Scientist: The target is a BON domain-containing protein from Pedobacter sp. PACM 27299: MKTDEEIRKEVILAIQGEPILNQTELNVVVKDGIVTMMGTVNSSSKKFSAWRIAAGIQSVRAVELEIIVLPALNVNKGDDIKRFF

The starting binder is an antibody Fv, numbered sequentially along each chain: VH: DVQLQESGPSLVKPSQTLSLTCSVTGDSISRRIWSWIRKFPGNRLEYMGYVLPTGVTDYNPSLKSRISITRDTSKNQYYLDLNSVTTEDTATYYCANGSLRYWGQGTLVTVSA VL: DIVLTQSPATLSVTPGNSVSLSCRASQSIGPFLHWYQQKSHESPRLLIKYVKSLASGIPSRFRGRGRGTRFRLSINSVETEDFGMYFCQQDFDDHLTFGGGTKLEIK

Modelled complex:
């Protein structure tokens, strides 16, 4: 049986190992088997990937995403959006 | 336990600015995404926009010339300003976190002369 | 914008019977479909996240299913406390939208 901290470490390692998420900083919290991820991503595909990773880990009871899709983070056209996670 | 509570005037005159406060307890507003939603008569819900921990905002395009969301982290509050209101802005206004799991109780704002 | 179309607009049911509410998205939205209940004079209450995951404290008579563009919320053996509005909501892209709602009322 995995503890919340073991689940958290597993989620973080899985995110770090996913190429589509390699420049994405997501804050991960686990409580009572519920994984919460917070941050911004620049595409819906990245948000979906984060969800799939967390939902696929054994002992995860539920996934909560506080992740906003901001396509402007992709755009090298002078948008000034700061990373905050 | 995260709790949110809206406050502000219940009556605003046309052409004025609607200003609301959301008071948050149980979590620091500097660590999460916070949002505003409204429900019109007839039960239509509209997502209005959000503020990030950094203070960066993004708004529903239908509102973006009139809306401002700001915050005061020392008071653990965030705010809605909606400029140049009309009777069509009459709605119940809710604050909520970014994932819409935690909601305030809602406050009805009527725009009327 | 991603349009969510809920049907029916109103559903009348005798307590004890089961119902199913539909939500259709104008494009595929992956698992990013959520359900809320709103009773008179209350704020929306989260029922289901990500199509099928029940929120904490929600009775097991609520069940979600679907994929792609077609989603359903089922209530097995409706209780008197279940009457009210039900909304689907998507957060797939950068512009969150809600469905128009289904009113569940006593027959």

How does it sit?

Colleague: The structures and outcomes here are all predictions, with no experimental measurements behind them. The heavy chain lies against a target strand, where heavy R101 and R32 form salt bridges with target E64 and E66, respectively. Light P31 and F32 rest against F48 and W51 on a target helix.

Scientist: What happens with D to S at light position 91?

Colleague: The aspartate holds target K47 through a salt bridge and a backbone hydrogen bond. This variant is expected to be a weaker binder, so the start remains our reference, the best design so far. Serine keeps only the backbone bond. The charge pairing may matter in this pose, though contacts with target T40 and P71 also disappear.

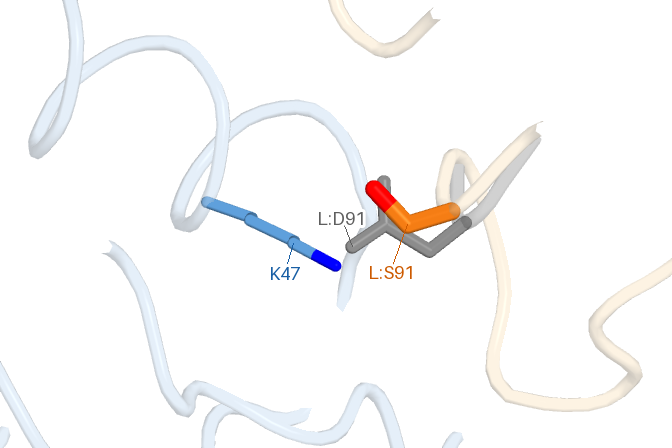
D to S at light 91 beside target K47, with the old side chain gray, the new one orange and the target's residues blue. These views use one predicted model apiece and draw its polar contacts as dashes; some don't hold up in repeat predictions, and the text doesn't count them.

Scientist: And G to Y at heavy position 98?

Colleague: The glycine only grazes target E66. The modelled interaction gets stronger, and this becomes the reference. Tyrosine lies against target E66 and I68, probably filling space that glycine leaves empty.

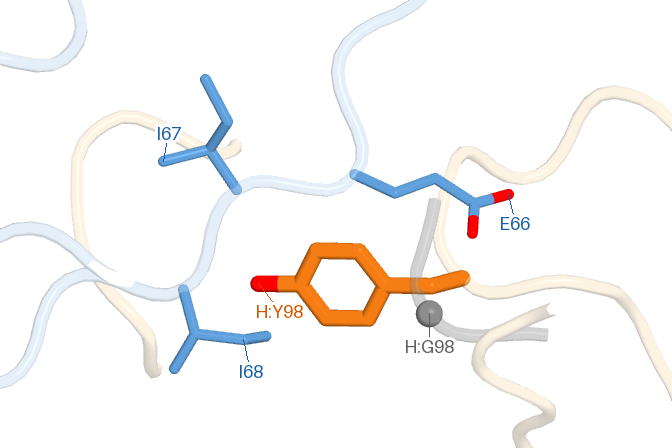
G to Y at heavy 98, with target E66, I67 and I68.

Scientist: What about Y to R at heavy 98, F to W at light 92 and D to N at light 94?

Colleague: The tyrosine has those contacts, the phenylalanine meets target S44, and the aspartate brushes target I68 through L70. The result is a predicted gain, and all three mutations carry forward. Tryptophan adds packing against target F48 and a backbone hydrogen bond to K47, while asparagine bonds to the backbone of target V69. Arginine hardly reaches target I68. The broader ring and the amide's ability to donate a hydrogen bond plausibly help, but neither is tested alone.

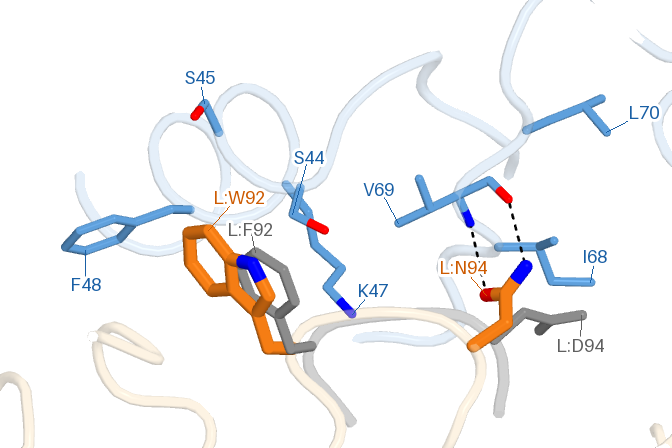
F to W at light 92 and D to N at light 94, with target S44, K47, F48 and V69.

Scientist: How about I to F at heavy 33, T to K at heavy 57 and P to M at light 31?

Colleague: Isoleucine contacts target I68, F84 and F85, threonine's backbone bonds to target K77, and proline rests on target F48 and W51. The predicted loss is large. Phenylalanine meets target M38, E66 and I68 but neither F84 nor F85, lysine finds no lasting partner, and methionine keeps proline's neighbours. Lost aromatic packing, the missing bond or a looser light-chain loop could each contribute.

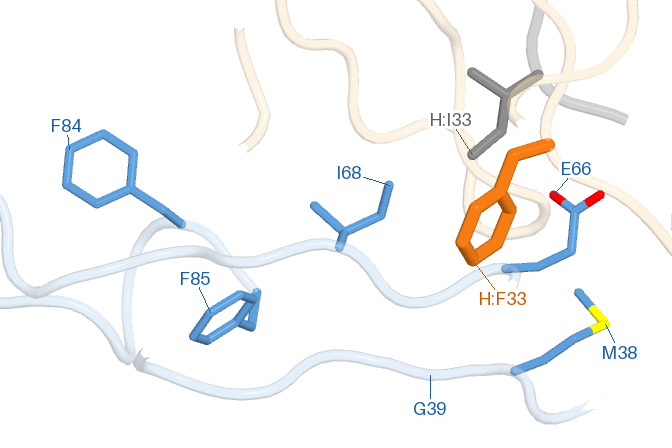
I to F at heavy 33, with target M38, E66, I68, F84 and F85.

Scientist: What does T to G at heavy 54 do?

Colleague: Threonine only skims target F84. Predicted binding is about the same, so the reference stays. Glycine makes a backbone-to-backbone hydrogen bond with that residue, to no evident benefit.

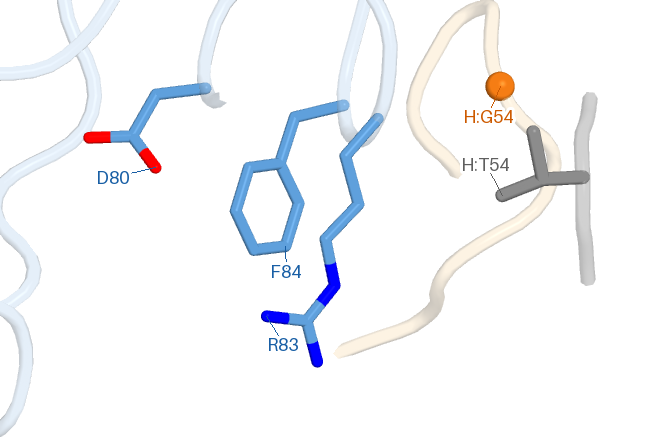
T to G at heavy 54, with target D80, R83 and F84.

Scientist: And that mutation together with L to Q at light 96?

Colleague: The leucine has no consistent contact with the target. Again the modelled interaction is essentially unchanged, and neither mutation is kept. Glycine repeats its bond and some heavy-chain packing appears elsewhere. Glutamine also stays unengaged, which may explain why it is tolerated.

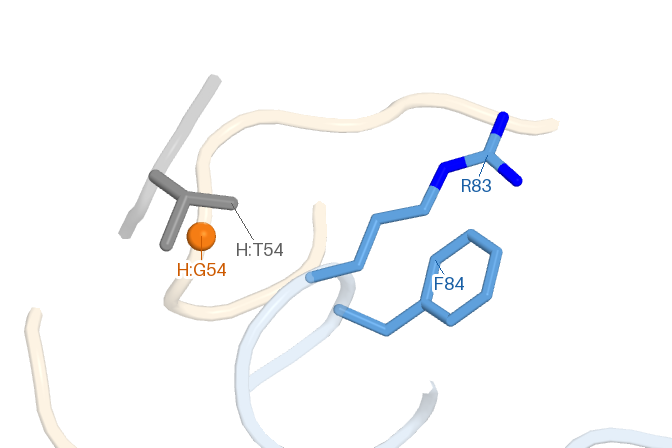
T to G at heavy 54 near target R83 and F84, with the old binder laid onto the new pose.

Scientist: What about R to L at heavy 98 with F to L at light 32?

Colleague: Arginine is at the fringe of target I68, whereas phenylalanine nestles among target K47, F48, W51 and L65. The modelled interaction gets weaker. Light L32 reaches only target K47, and heavy L98 remains marginal. A smaller side chain probably cannot span the patch between helix and strand.

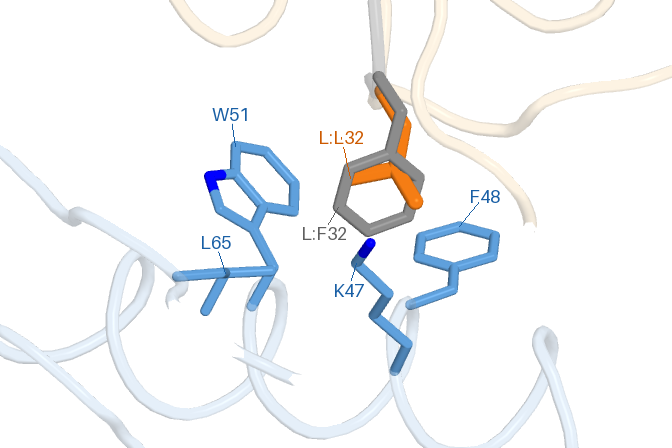
F to L at light 32, with target K47, F48, W51 and L65.

Scientist: Suppose we take D to T at heavy 58, F to I at light 32 and D to G at light 91?

Colleague: Heavy D58 forms a salt bridge with target K77, light F32 fills that patch, and light D91 now holds target K47 through its backbone alone. This is a predicted loss. The salt bridge goes and isoleucine touches only target K47, while glycine preserves the backbone bond. Lost charge pairing and reduced packing are both plausible causes.

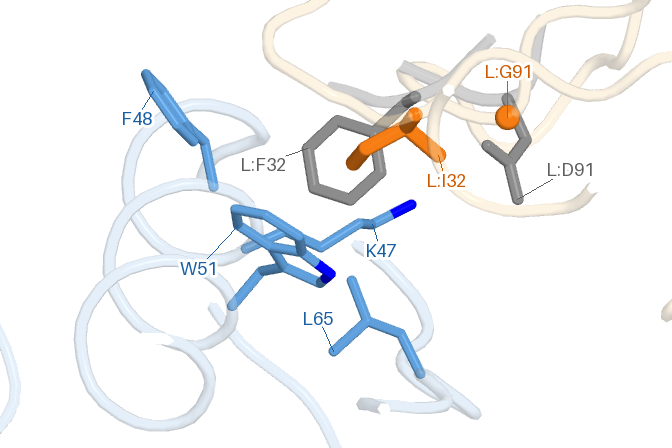
F to I at light 32 and D to G at light 91, with target K47, F48, W51 and L65.

Scientist: And F to Y at light 32 with Y to A at light 50?

Colleague: Alongside the phenylalanine's contacts, light Y50 leans on target W51 and bonds to the backbone of target L65. The variant is expected to be a much weaker binder. The new tyrosine bonds to the backbone of target K47 and F48 but misses W51, which alanine scarcely reaches. The pose shifts and light W92 loses contacts. Uncovering target W51 may be the problem, though the mutations cannot be separated.

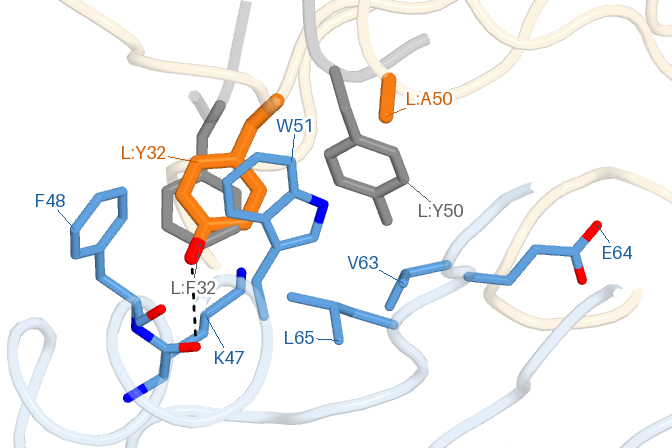
F to Y at light 32 and Y to A at light 50, with target K47, F48, W51, V63 and L65.

Scientist: What about L to V at heavy 52 and S to T at heavy 99?

Colleague: Leucine contacts target I81 and F84, and serine just brushes target E66. The pair brings a predicted gain and becomes the reference. Valine keeps target F84, while threonine both packs against and hydrogen-bonds to target E64. Heavy T54 also engages target R83 and F84. These compact, branched side chains may seat the loops better, but their individual shares are unknown.

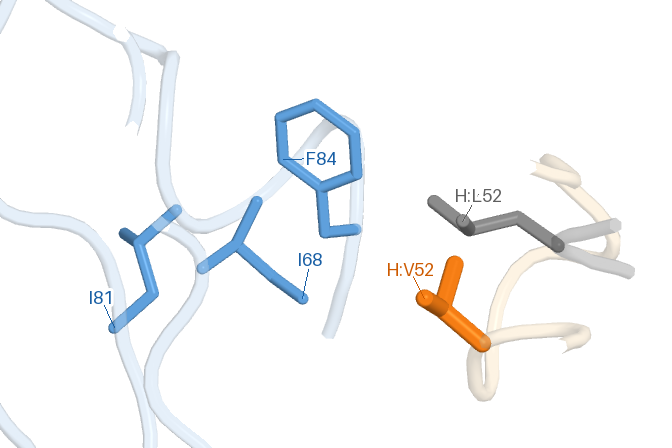
L to V at heavy 52, with target I68, I81 and F84.

Scientist: Then V to I at heavy 52 with D to Q at light 91?

Colleague: Valine touches target F84, and the aspartate's backbone bonds to target K47. Predicted binding holds level, leaving the reference in place. Both contacts survive, and glutamine adds a bond to the backbone of target L65. Heavy T54 loses its bond to target F84, so the changes may cancel.

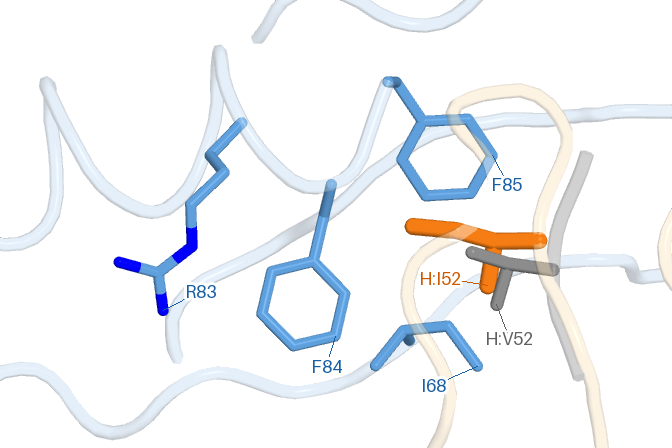
V to I at heavy 52, with target I68, R83, F84 and F85.

Scientist: How do P to V at heavy 53 and P to I at light 31 fare?

Colleague: The heavy proline sits against target F85, the light one against target F48 and W51. The modelled interaction gets much weaker. Both replacements keep those partners, so their own contacts do not explain it. Proline restricts the backbone and may position its neighbours: here light F32 loses target W51, and heavy T54 loses its bond to target F84.

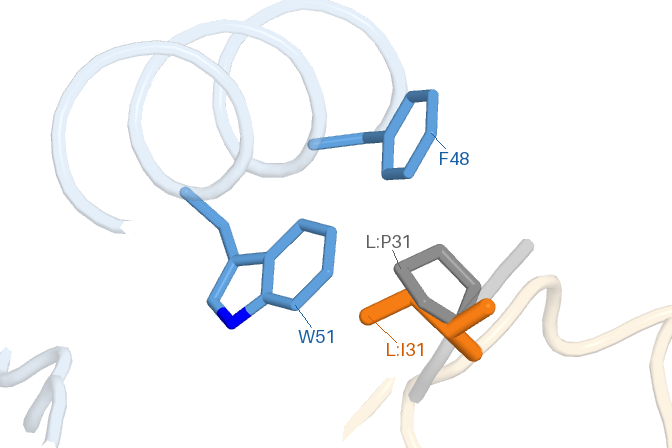
P to I at light 31, with target F48 and W51.

Scientist: What about T to L at heavy 54, R to V at heavy 98 and P to V at light 31?

Colleague: Threonine contacts target R83 through F85, arginine skirts target L65 through I67, and proline meets target F48 and W51. A large predicted loss follows. Packing mostly persists, but leucine has no hydroxyl and loses the bond to the backbone of target R83. Light W92 also loses its bond to target K47. Those bonds or proline's rigidity may account for the difference.

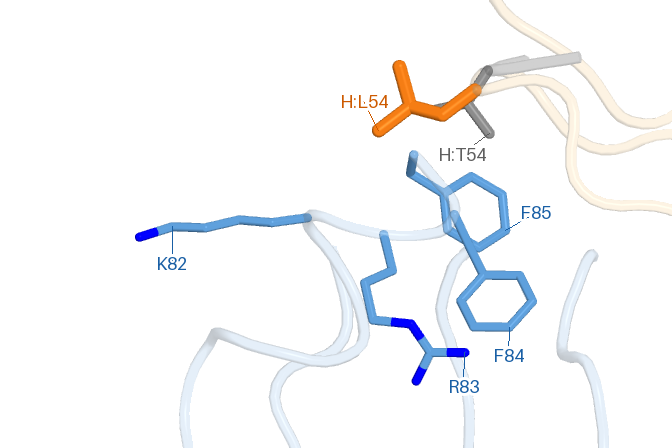
T to L at heavy 54, with target K82, R83, F84 and F85.

Scientist: And R to M at heavy 98, P to L at light 31 and Y to K at light 50?

Colleague: Arginine is peripheral, proline rests on target F48 and W51, and tyrosine covers target W51 and V63. This is expected to be a far weaker binder. Its placement is too uncertain to describe new contacts. Disturbing two partners of target W51 at once is one possible cause.

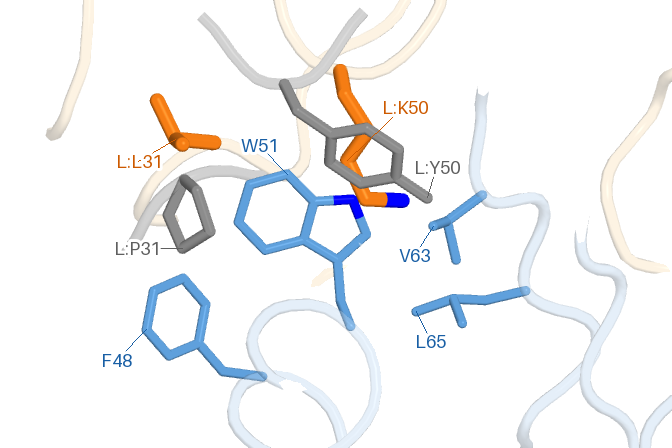
Y to K at light 50 and P to L at light 31, with target F48, W51, V63 and L65.

Scientist: What about I to M at heavy 33, Y to T at light 50 and N to R at light 94?

Colleague: Isoleucine contacts target E66, I68 and F85, with a backbone bond to E66. Tyrosine covers target W51 and V63, and asparagine bonds to target V69. The outcome is a predicted loss. Methionine keeps the packing without the bond, threonine misses target V63, and arginine only grazes target V69 and its neighbours. Several small losses probably add up.

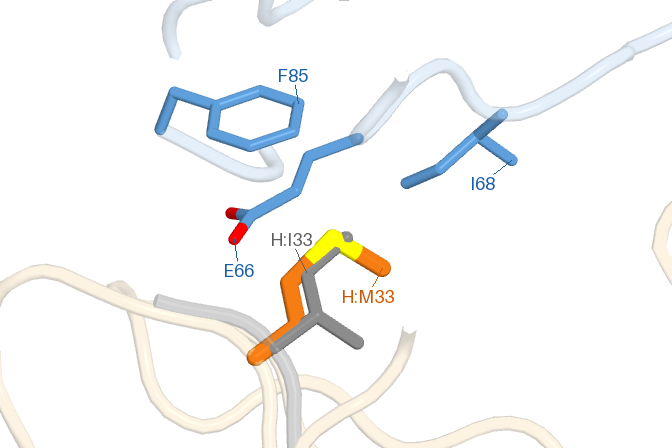
I to M at heavy 33, with target E66, I68 and F85.

Scientist: Which design comes out best overall?

Colleague: It carries heavy V52, R98 and T99 with light W92 and N94. Its interface is confidently modelled, and it is expected to be a much stronger binder than the start: VH: DVQLQESGPSLVKPSQTLSLTCSVTGDSISRRIWSWIRKFPGNRLEYMGYVVPTGVTDYNPSLKSRISITRDTSKNQYYLDLNSVTTEDTATYYCANRTLRYWGQGTLVTVSA VL: DIVLTQSPATLSVTPGNSVSLSCRASQSIGPFLHWYQQKSHESPRLLIKYVKSLASGIPSRFRGRGRGTRFRLSINSVETEDFGMYFCQQDWDNHLTFGGGTKLEIK

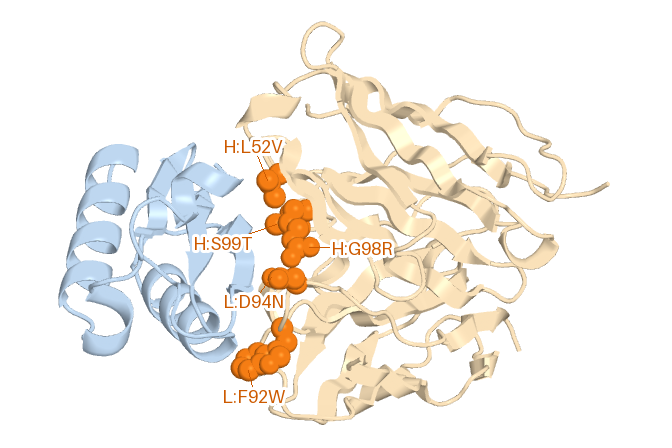
The final complex, with the target pale blue, the binder pale orange and side chains that differ from the start as orange spheres.

Scientist: So what does this target want from a binder?

Colleague: The predictions favor rings against the target helix bearing F48 and W51: proline at light 31, phenylalanine at light 32, tyrosine at light 50 and tryptophan at light 92. Along the strand, they favor arginines at heavy 32 and 101 opposite target E66 and E64, with compact hydrogen-bonding side chains at heavy 99 and light 94. Around target F84 and F85, they favor modest hydrophobic residues at heavy 33, 52, 53 and 56, with heavy T54 bonding to the target backbone. At heavy 98, tyrosine is favored over glycine, but the retained arginine's own value is unclear.

They argue against shrinking light F32 or Y50, or replacing light P31. Every variant lacking that proline shows a large predicted loss, although all these warnings come from combined mutations. An extra hydrogen bond alone does not guarantee a predicted gain.